The target was the exodeoxyribonuclease 7 small subunit from Actinomycetes.

Target sequence: MKPISQLGYEEARDELIDVVQQLEQGGLDLEASLKLWERGEELAKCCEAHLAGARKRVEDVLASRESDEA

Starting nanobody, numbered sequentially: QVQLVETGGGLVQAGGSLRLSCVASGGTSSISSMGWFRQAPGKERDFVAGIFLRSDMIYYQDSVKGRFTISRDNAKNTVYLQMNSLKPEDTAVYYCKAYERDDYDEGETADVWGRGTLVTVSS

A model of the two together, with the target as the first chain:
Amino acid sequence: MKPISQLGYEEARDELIDVVQQLEQGGLDLEASLKLWERGEELAKCCEAHLAGARKRVEDVLASRESDEA
Amino acid sequence: QVQLVETGGGLVQAGGSLRLSCVASGGTSSISSMGWFRQAPGKERDFVAGIFLRSDMIYYQDSVKGRFTISRDNAKNTVYLQMNSLKPEDTAVYYCKAYERDDYDEGETADVWGRGTLVTVSS
């Protein structure tokens, strides 16, 4: 089993969408539903972490370019 | 276009085993997860087992946990359901399902279903 922390943004997003669709479709018992819901929360956090890292990387590049120009 | 073909169904006595296969073909690189569902006579189609192909996370309905095992081969286009300790209540048509992403990739997915394979467990 590959850890969520090793998923790229698009991989985590795609898996999250599948979790939501499965929950919406129904047919799951309570335990399976809770497991998927918990998985969805982990995937959402993974997506948020990727977006936060991308924001920071852009901010660092912009700060570097300002220093070079100054 | 993804197509799914199930094989391996049949008649088996209670306590026996069967192995189902689902082969995916067509634009399979767009598949993010696959799973097995079943529909018993007069009942709604119910979830059995699923697998996320990118993380290999596996999940089961509680009633089959410990008896059924979902797996895939390394080529990523075939998913198996090993069914052990079968009970008469496992009698159903078993369907393979895949979640396929739209070509435009705007966060939408489409359900792809196989035609189903019948499993009959006699007592």
């Amino acid at each position: 089993m590959k850890p969520i922390s090793q998923l790229g943004y698009e991989e985590a997003r795609d898996e999250l969408i599948d979790v939501v669709q499965q929950l919406e479709q129904g047919g799951l018992d309570l335990e399976a539903s809770l497991k998927l819901w918990e998985r969805g929360e982990e995937l959402a956090k993974c997506c948020e972490a990727h977006l936060a890292g991308a924001r920071k990387r852009v901010e660092d590049v912009l700060a570097s370019r300002e220093s070079d120009e100054a | 276009q993804v197509q799914l073909v199930e094989t391996g169904g049949g008649l088996v006595q209670a306590g026996g085993s069967l192995r189902l296969s689902c082969v995916a073909s067509g634009g399979t690189s767009s598949i993010s997860s696959m799973g097995w569902f079943r529909q018993a006579p007069g009942k709604e189609r119910d979830f059995v087992a699923g697998i996320f192909l990118r993380s290999d996370m596996i999940y089961y309905q509680d009633s089959v946990k410990g008896r059924f095992t979902i797996s895939r081969d390394n080529a990523k286009n075939t998913v198996y359901l090993q069914m052990n300790s079968l009970k008469p209540e496992d009698t159903a048509v078993y369907y393979c399902k895949a979640y396929e992403r739209d070509d435009y990739d705007e966060g939408e997915t489409a359900d792809v279903w196989g035609r189903g394979t019948l499993v009959t467990v006699s007592s």

All structures and binding outcomes here were computed, not measured.

## Variant 1

S32G/F52L/I58T/D111V changed all three CDRs of a nanobody that had no reliable placement on the target. Following these changes, the complex showed improved predicted binding, and this became the working design. Leu52 lay against target Glu15 and Leu36, Thr58 made a backbone hydrogen bond to target Lys35, and Gly32 and Val111 grazed target Asp18 and Gln25. Removing Asp111 may have suited this acidic target, though no change was isolated.

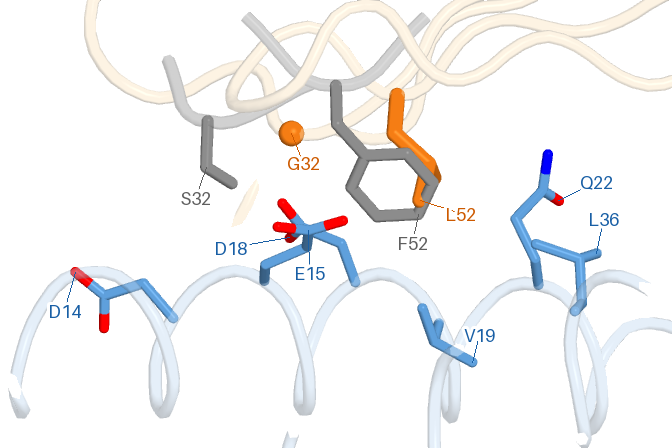
F52L and S32G near target Glu15, Asp18 and Leu36, with old side chains gray, new ones orange and target residues blue. Dashes in these pictures mark polar contacts in a single prediction; the text follows the consensus of the predictions, so the two can differ.

## Variant 2

S33N/L52E/G107P replaced Leu52 and the residues brushing target Gln22 (Ser33) and Gln21 (Gly107). The predicted effect was strongly detrimental. The model could not place the binder reliably, plausibly because Glu52 brought negative charge beside target Glu15 and nonpolar Leu36.

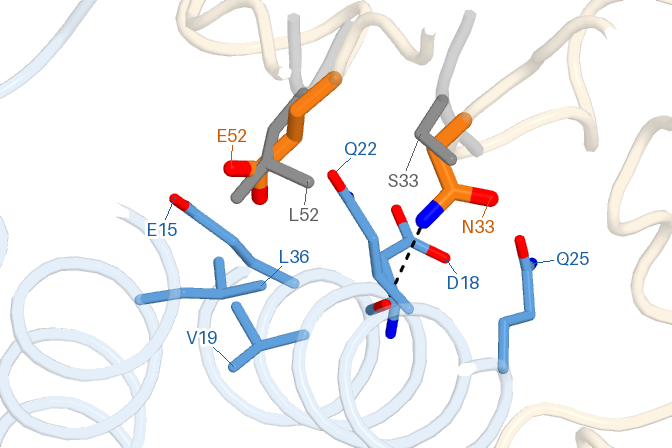
L52E and S33N near target Glu15, Gln22 and Leu36.

## Variant 3

Y59H/Y99Q/R101N removed two tyrosines hydrogen-bonded to target Gln22 and an arginine salt-bridged to target Asp14. Tyr59 in CDR2 also covered target Ala32 and Leu36, and Tyr99 in CDR3 touched target Gln25. Against the working design, the predicted outcome was a loss. No dependable pose emerged, perhaps because ring surface and positive charge went together.

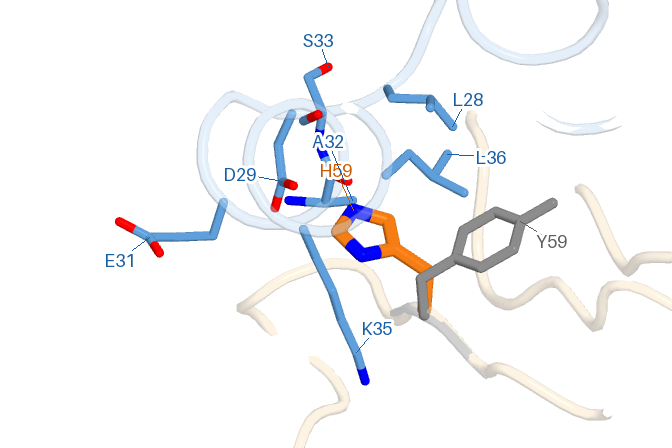
Y59H laid onto the earlier pose, near target Ala32, Lys35 and Leu36.

## Variant 4

In G32S/M57S/E100I, the main contact residue was Met57 in CDR2, which lay across target Met1, Lys35, Leu36 and Arg39. Gly32 only grazed the target, and Glu100 had no lasting contact. As a result of the changes, predicted affinity fell sharply. The pose became uncertain, possibly because serine was too short to cover methionine's patch.

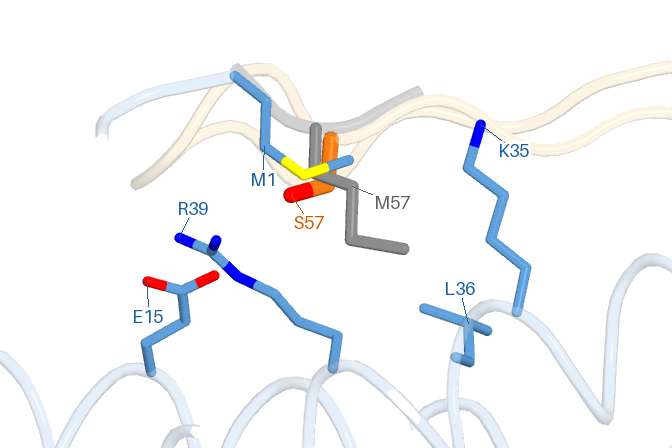
M57S near target Met1, Lys35, Leu36 and Arg39.

## Variant 5

M57S/D103E paired the same Met57 replacement with a conservative change at a CDR3 residue lacking consistent target contact. The complex showed severely impaired predicted binding. Placement was again unreliable, and M57S, shared with variant 4, was the likely cause. Methionine can nestle against the hydrocarbon stems of lysine and arginine, which serine hardly can.

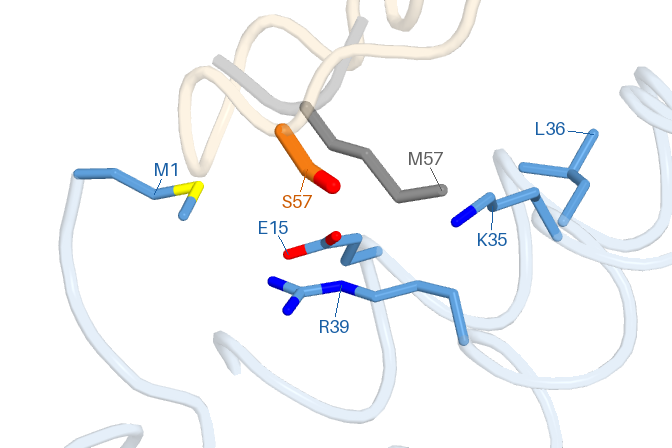
M57S beside target Lys35, Leu36 and Arg39.

## Variant 6

Y59R/Y99N replaced both tyrosines bonded to target Gln22, this time keeping Arg101. The effect on modelled binding was very unfavorable. No trustworthy pose remained. Both replacements can hydrogen-bond, so the missing ingredient may have been nonpolar surface.

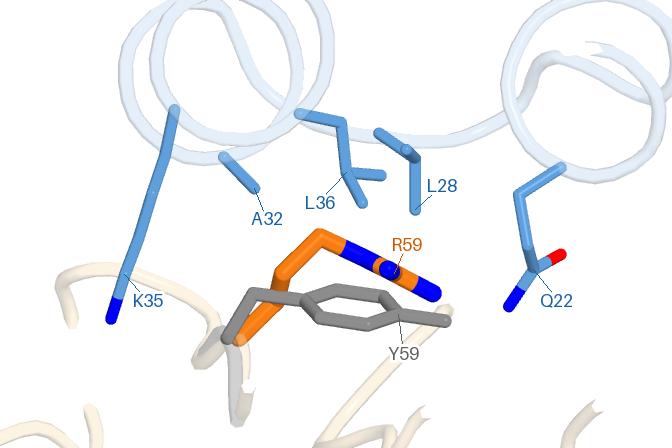
Y59R laid onto the earlier pose, near target Gln22, Ala32 and Leu36.

## Variant 7

R54I/E106P removed a CDR2 arginine salt-bridged to target Asp14 and Asp18, plus a CDR3 glutamate with no regular contact. The predicted outcome was a large gain, making this the working design.

Ile54 rested against target Glu11, Asp14 and Glu15, while Pro106 brushed target Ile17. Binder Ser55 and Gly107 gained backbone hydrogen bonds to target Glu15 and Gln21, respectively, although Arg101 lost its Asp14 bridge. Exposed salt bridges compete with water, so covering the acids' carbon stems may have been worth more. Proline may also have stiffened CDR3.

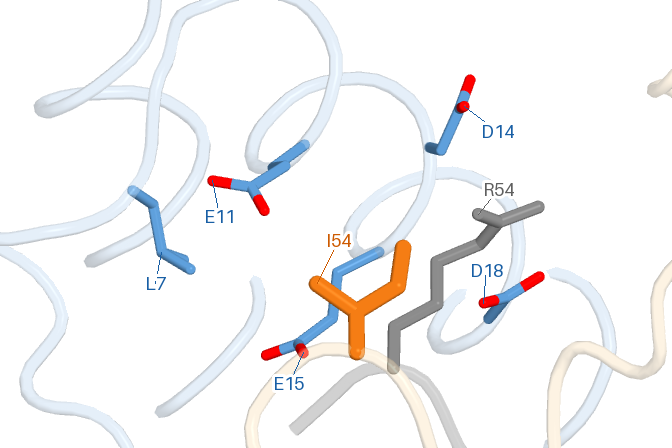
R54I near target Glu11, Asp14, Glu15 and Asp18.

## Variant 8

S33Q/I54V/G107E shortened Ile54 and replaced Ser33 and Gly107, then hydrogen-bonded to target Gln22 and Gln21. Predicted affinity decreased. Gln33 bonded to the backbone of target Asp18 and Glu107 touched target Ile17, but Val54 no longer reached Asp14, and binder Tyr59 lost its Gln22 bond. The new contacts apparently did not repay the old.

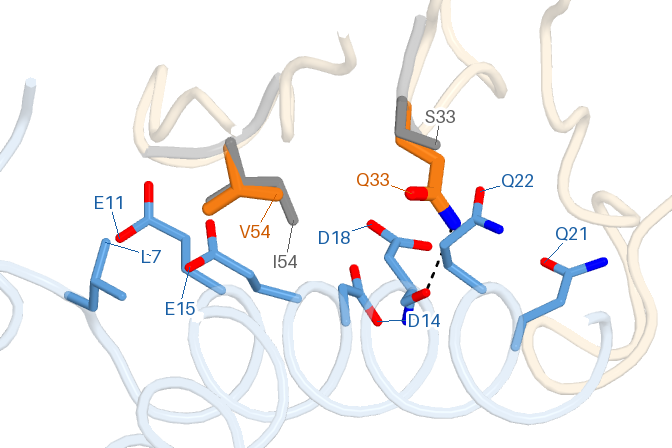
I54V and S33Q near target Glu11, Glu15, Asp18 and Gln22.

## Variant 9

G32N/S33P/S55W/P106I altered two light contacts (Gly32 and Pro106), Ser33 with its bond to target Gln22, and Ser55. That CDR2 serine hydrogen-bonded to target Glu15 and Arg39 and paired backbones with target Lys2. The complex showed far weaker predicted binding. It had no reliable pose, perhaps because tryptophan could not fit serine's polar niche.

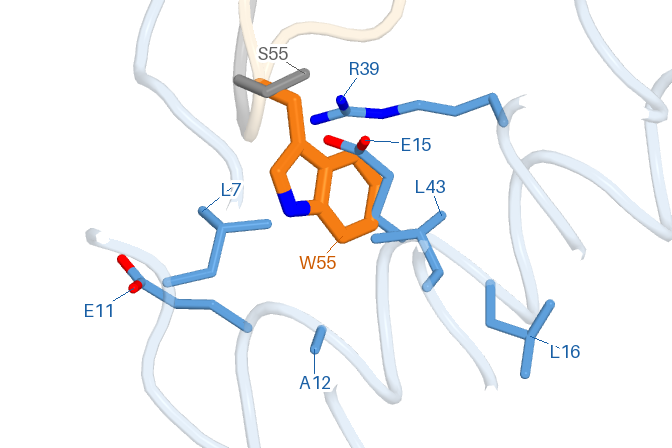
S55W laid onto the earlier pose, near target Leu7, Glu15 and Arg39.

## Variant 10

S55W/R101K/T109N/V111H changed Ser55 and three CDR3 residues: Arg101, now bridged to target Asp18; Thr109, bonded to target Gln21; and Val111, grazing target Gln25. The predicted effect was strongly detrimental. The binder adopted a different pose, with Trp55 on target Tyr9, Lys101 bridging target Glu42, His111 against target Leu34 and Glu38, and Asn109 free. This again suggested that the original site could not accommodate Trp55.

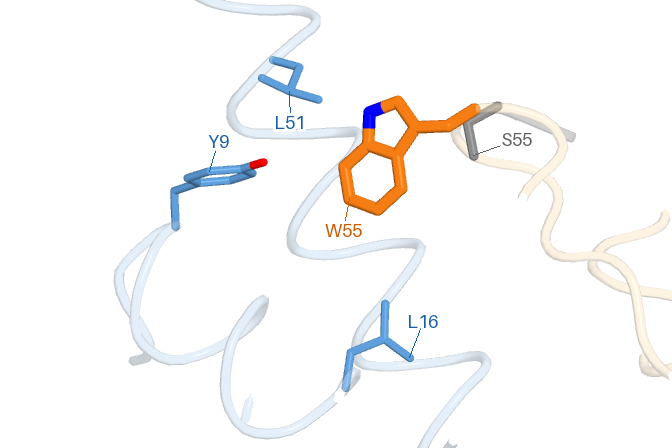
S55W near target Tyr9, Leu16 and Leu51, with the old binder laid onto the new pose.

## Variant 11

G32S/S55T/V111I modestly enlarged Ser55 and the residues skimming target Asp18 and Gln25. The computed outcome was a loss. Thr55 kept serine's hydrogen bonds and reached target Leu7, Ile111 settled against Gln25, and Ser32 and Ser33 bonded to Asp18. Binder Arg101, however, lost its bridge to Asp18, so the serines may have displaced a better partner.

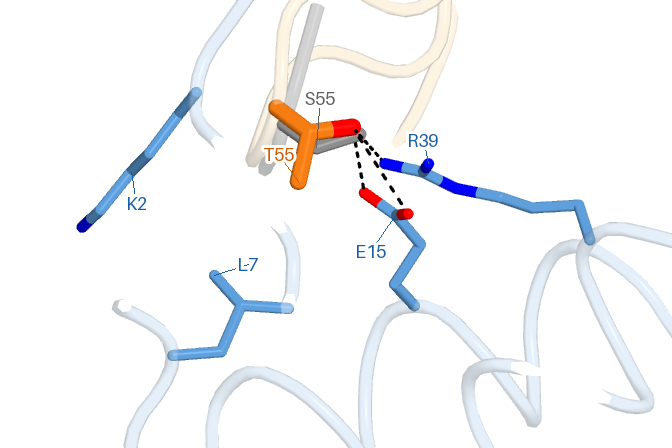
S55T near target Lys2, Leu7, Glu15 and Arg39.

## Variant 12

S33N/S55I/M57D/R101N replaced both hydrogen-bonding serines, the methionine lying on target Met1, Lys35 and Arg39, and the arginine paired with target Asp18. Predicted affinity dropped steeply. The binder could not be docked convincingly, so any attraction between Asp57 and the target's basic residues seemingly failed to compensate.

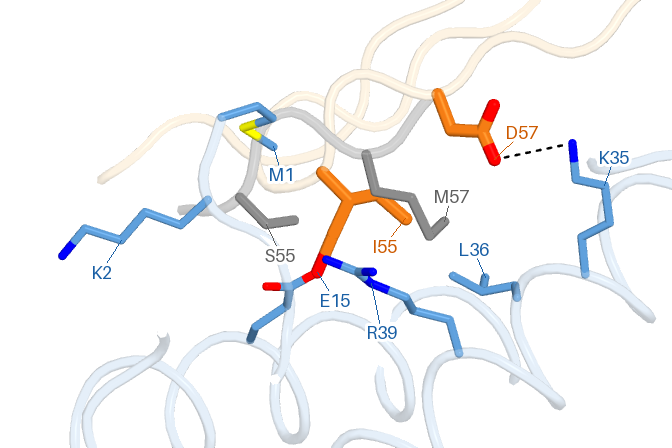
S55I and M57D near target Glu15, Lys35 and Arg39.

## Variant 13

G32N/Y99F/R101Y/V111L removed the Tyr99 hydroxyl near target Gln22 and the Arg101 charge at target Asp18, while enlarging two marginal contact residues. The complex showed greatly impaired predicted binding. Its pose was uncertain. Losing the salt bridge was a plausible cause, though four changes left the blame unclear.

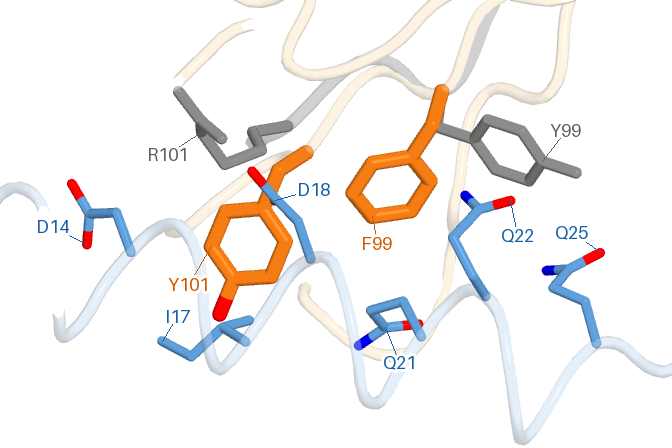
Y99F and R101Y laid onto the earlier pose, near target Asp14, Asp18 and Gln22.

## Variant 14

T58K/Y99S/T109Q changed Thr58, backbone-bonded to target Lys35, along with the CDR3 residues covering target Gln22 and Gln25 (Tyr99) and Gln21 (Thr109). The predicted effect was very unfavorable. No credible placement was found. Lys58 may have repelled Lys35, and Ser99 offered little surface to cover the glutamines.

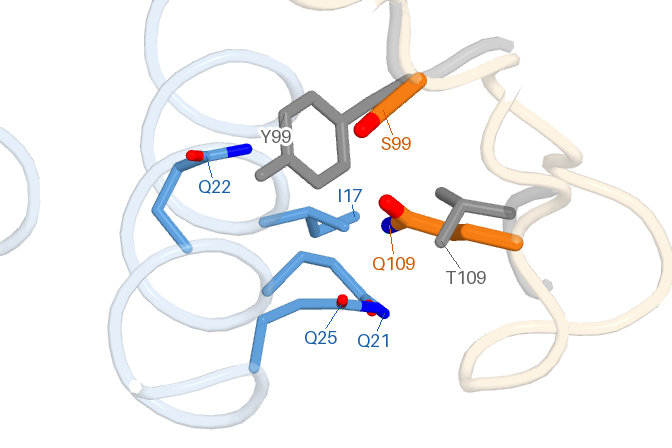
Y99S and T109Q laid onto the earlier pose, near target Gln21, Gln22 and Gln25.

## Variant 15

S33T/D56G/Y99I replaced Ser33 and Tyr99, both hydrogen-bonded to target Gln22, and Asp56, which just reached target Met1. The predicted outcome was a gain, and this became the working design.

Thr33 leaned on target Asp18, Ile99 lay against target Gln21 and Gln22, and Gly56 had no lasting contact. Binder Leu52 reached target Val19, and Arg101 regained its bridge to target Asp14. The two Gln22 bonds were therefore dispensable here. Compact, branched side chains may have fitted the helix better, and removing another acid could have helped.

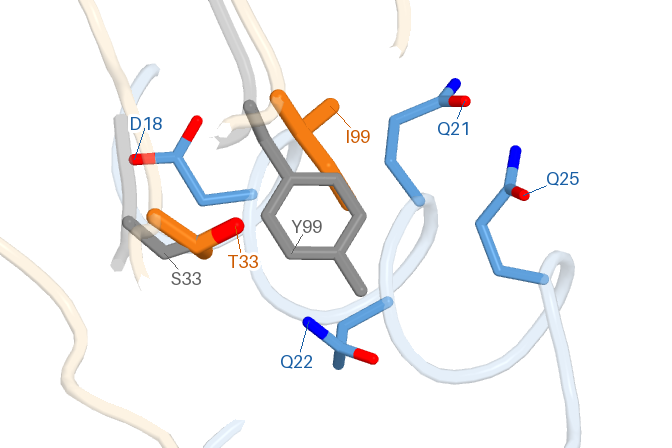
Y99I and S33T near target Asp18, Gln21 and Gln22.

## Variant 16

I54R/M57V/E100V/T109S changed Ile54 on the acidic patch, Met57 on the basic one, noncontacting Glu100, and Thr109 at target Gln21. Predicted affinity decreased. Arg54 recovered its bridges to target Asp14 and Asp18, but Val57 missed target Lys35 and Ser109 touched Gln21 without bonding. Binder Ser55 lost its backbone bonds to target Lys2 and Glu15, suggesting that CDR2 sat less snugly.

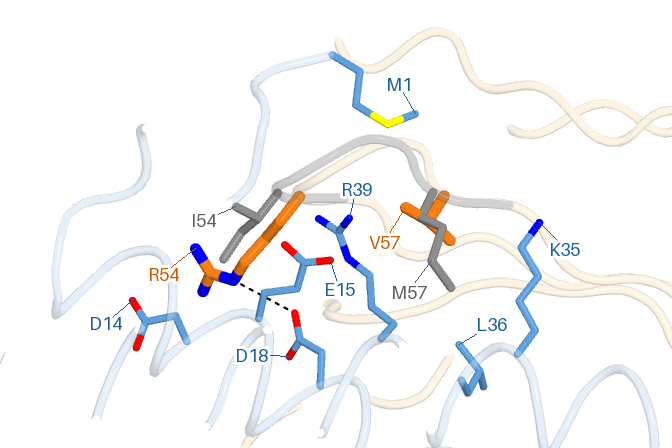
I54R and M57V near target Asp14, Asp18, Lys35 and Arg39.

## Variant 17

G32S/I54R/M57A/I99Q revisited Ile54 and Met57, along with Gly32 near target Asp18 and Ile99 on target Gln21 and Gln22. The complex showed much poorer predicted binding. Arg54 again formed its bridges, but Ala57 touched only target Arg39, and Ser32 and Gln99 made glancing contacts. Binder Ser55 lost its pairing with target Lys2. Salt bridges apparently could not replace close packing.

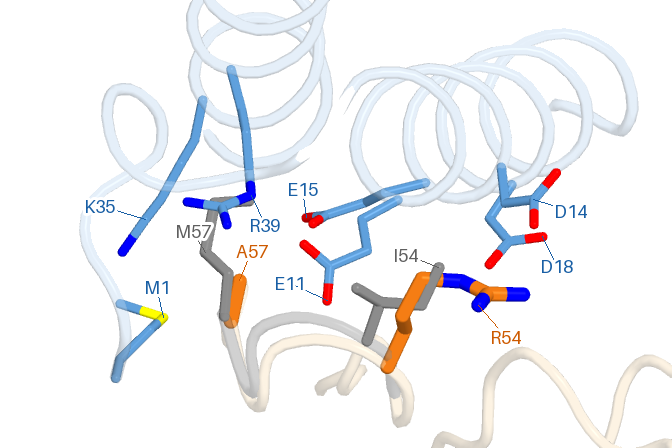
I54R and M57A near target Asp14, Asp18 and Arg39.

## Variant 18

G32R/L52R/T58N/Y59L changed Gly32, the backbone-bonded Thr58, and Leu52 and Tyr59, which both covered target Leu36. The predicted effect was strongly detrimental. The pose could not be established. Like Glu52 earlier, Arg52 may have put charge where target Val19 and Leu36 favored a nonpolar neighbor.

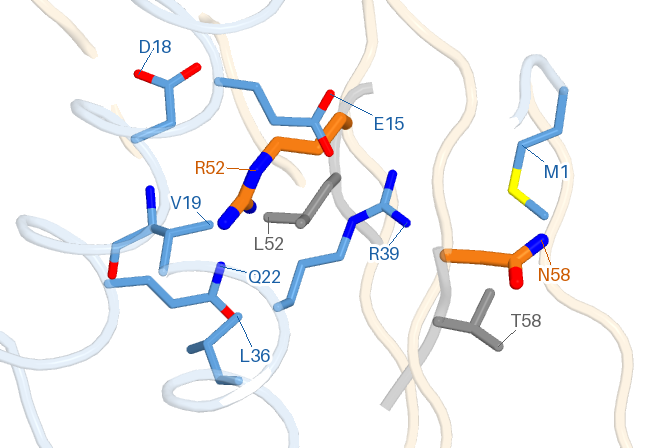
L52R and T58N near target Glu15, Val19 and Leu36.

## Variant 19

G32L/Y59D replaced the glycine skimming target Asp18 and the tyrosine spanning target Gln22, Ala32 and Leu36. The predicted outcome was a large loss. The pose shifted, leaving Leu32 on Asp18 and Asp59 against target Ala32 and Lys35, while binder Leu52 lost target Val19 and Leu36. Removing the ring, adding bulk at position 32, or both probably disrupted the nonpolar contacts.

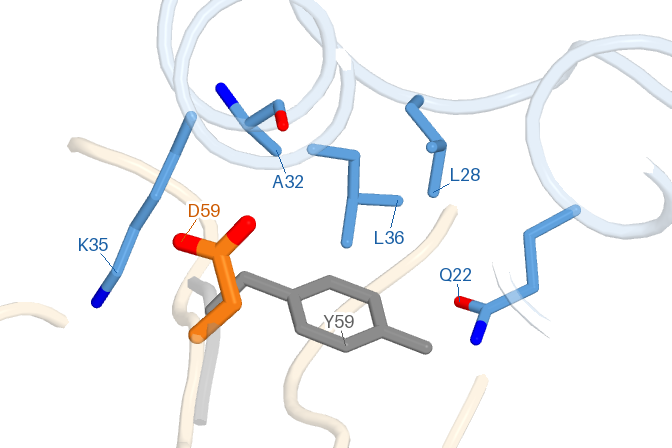
Y59D near target Gln22, Ala32, Lys35 and Leu36.

## The best design and what the target favors

Variant 15, which also carried the changes from variants 1 and 7, was the best overall. Its predicted binding was far better than the start's, with a confidently modelled interface.

Final sequence: QVQLVETGGGLVQAGGSLRLSCVASGGTSSIGTMGWFRQAPGKERDFVAGILLISGMTYYQDSVKGRFTISRDNAKNTVYLQMNSLKPEDTAVYYCKAIERDDYDPGETAVVWGRGTLVTVSS

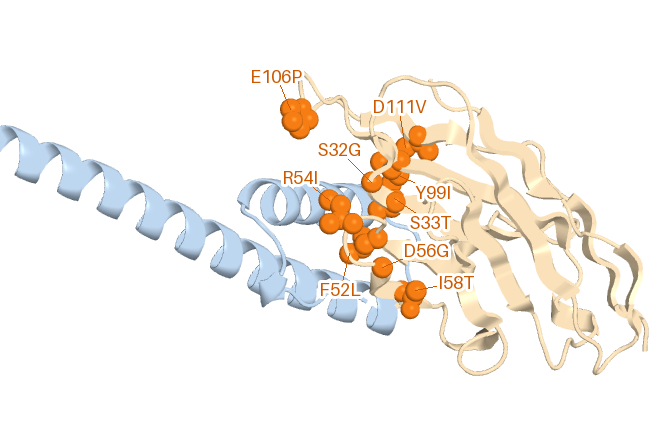
The final complex, with the target pale blue, the binder pale orange and side chains that differ from the start as orange spheres.

Every variant combined changes, so single-position preferences remain inferences. The predictions favored a closely fitted CDR2, with nonpolar Leu52 and aromatic Tyr59 around target Leu36, Ile54 across target Glu11, Asp14 and Glu15, and long Met57 over target Met1, Lys35 and Arg39. Small, polar Ser55 bonded to target Lys2 and Glu15, and Thr58 to target Lys35.

Elsewhere, they favored Arg101 as the partner for target Asp14 and Asp18, and branched Thr33, Ile99, Thr109 and Val111 along the helix from target Asp18 to Gln25. Framework Phe47 added contact with target Leu28.

Predicted binding fell in variants with charge at binder position 52, bulk at 55, a shorter residue at 57, or any replacement of Gly32, Tyr59 or Arg101. Despite the target's acidity, the models preferred isoleucine's fit at position 54 to arginine's extra salt bridges.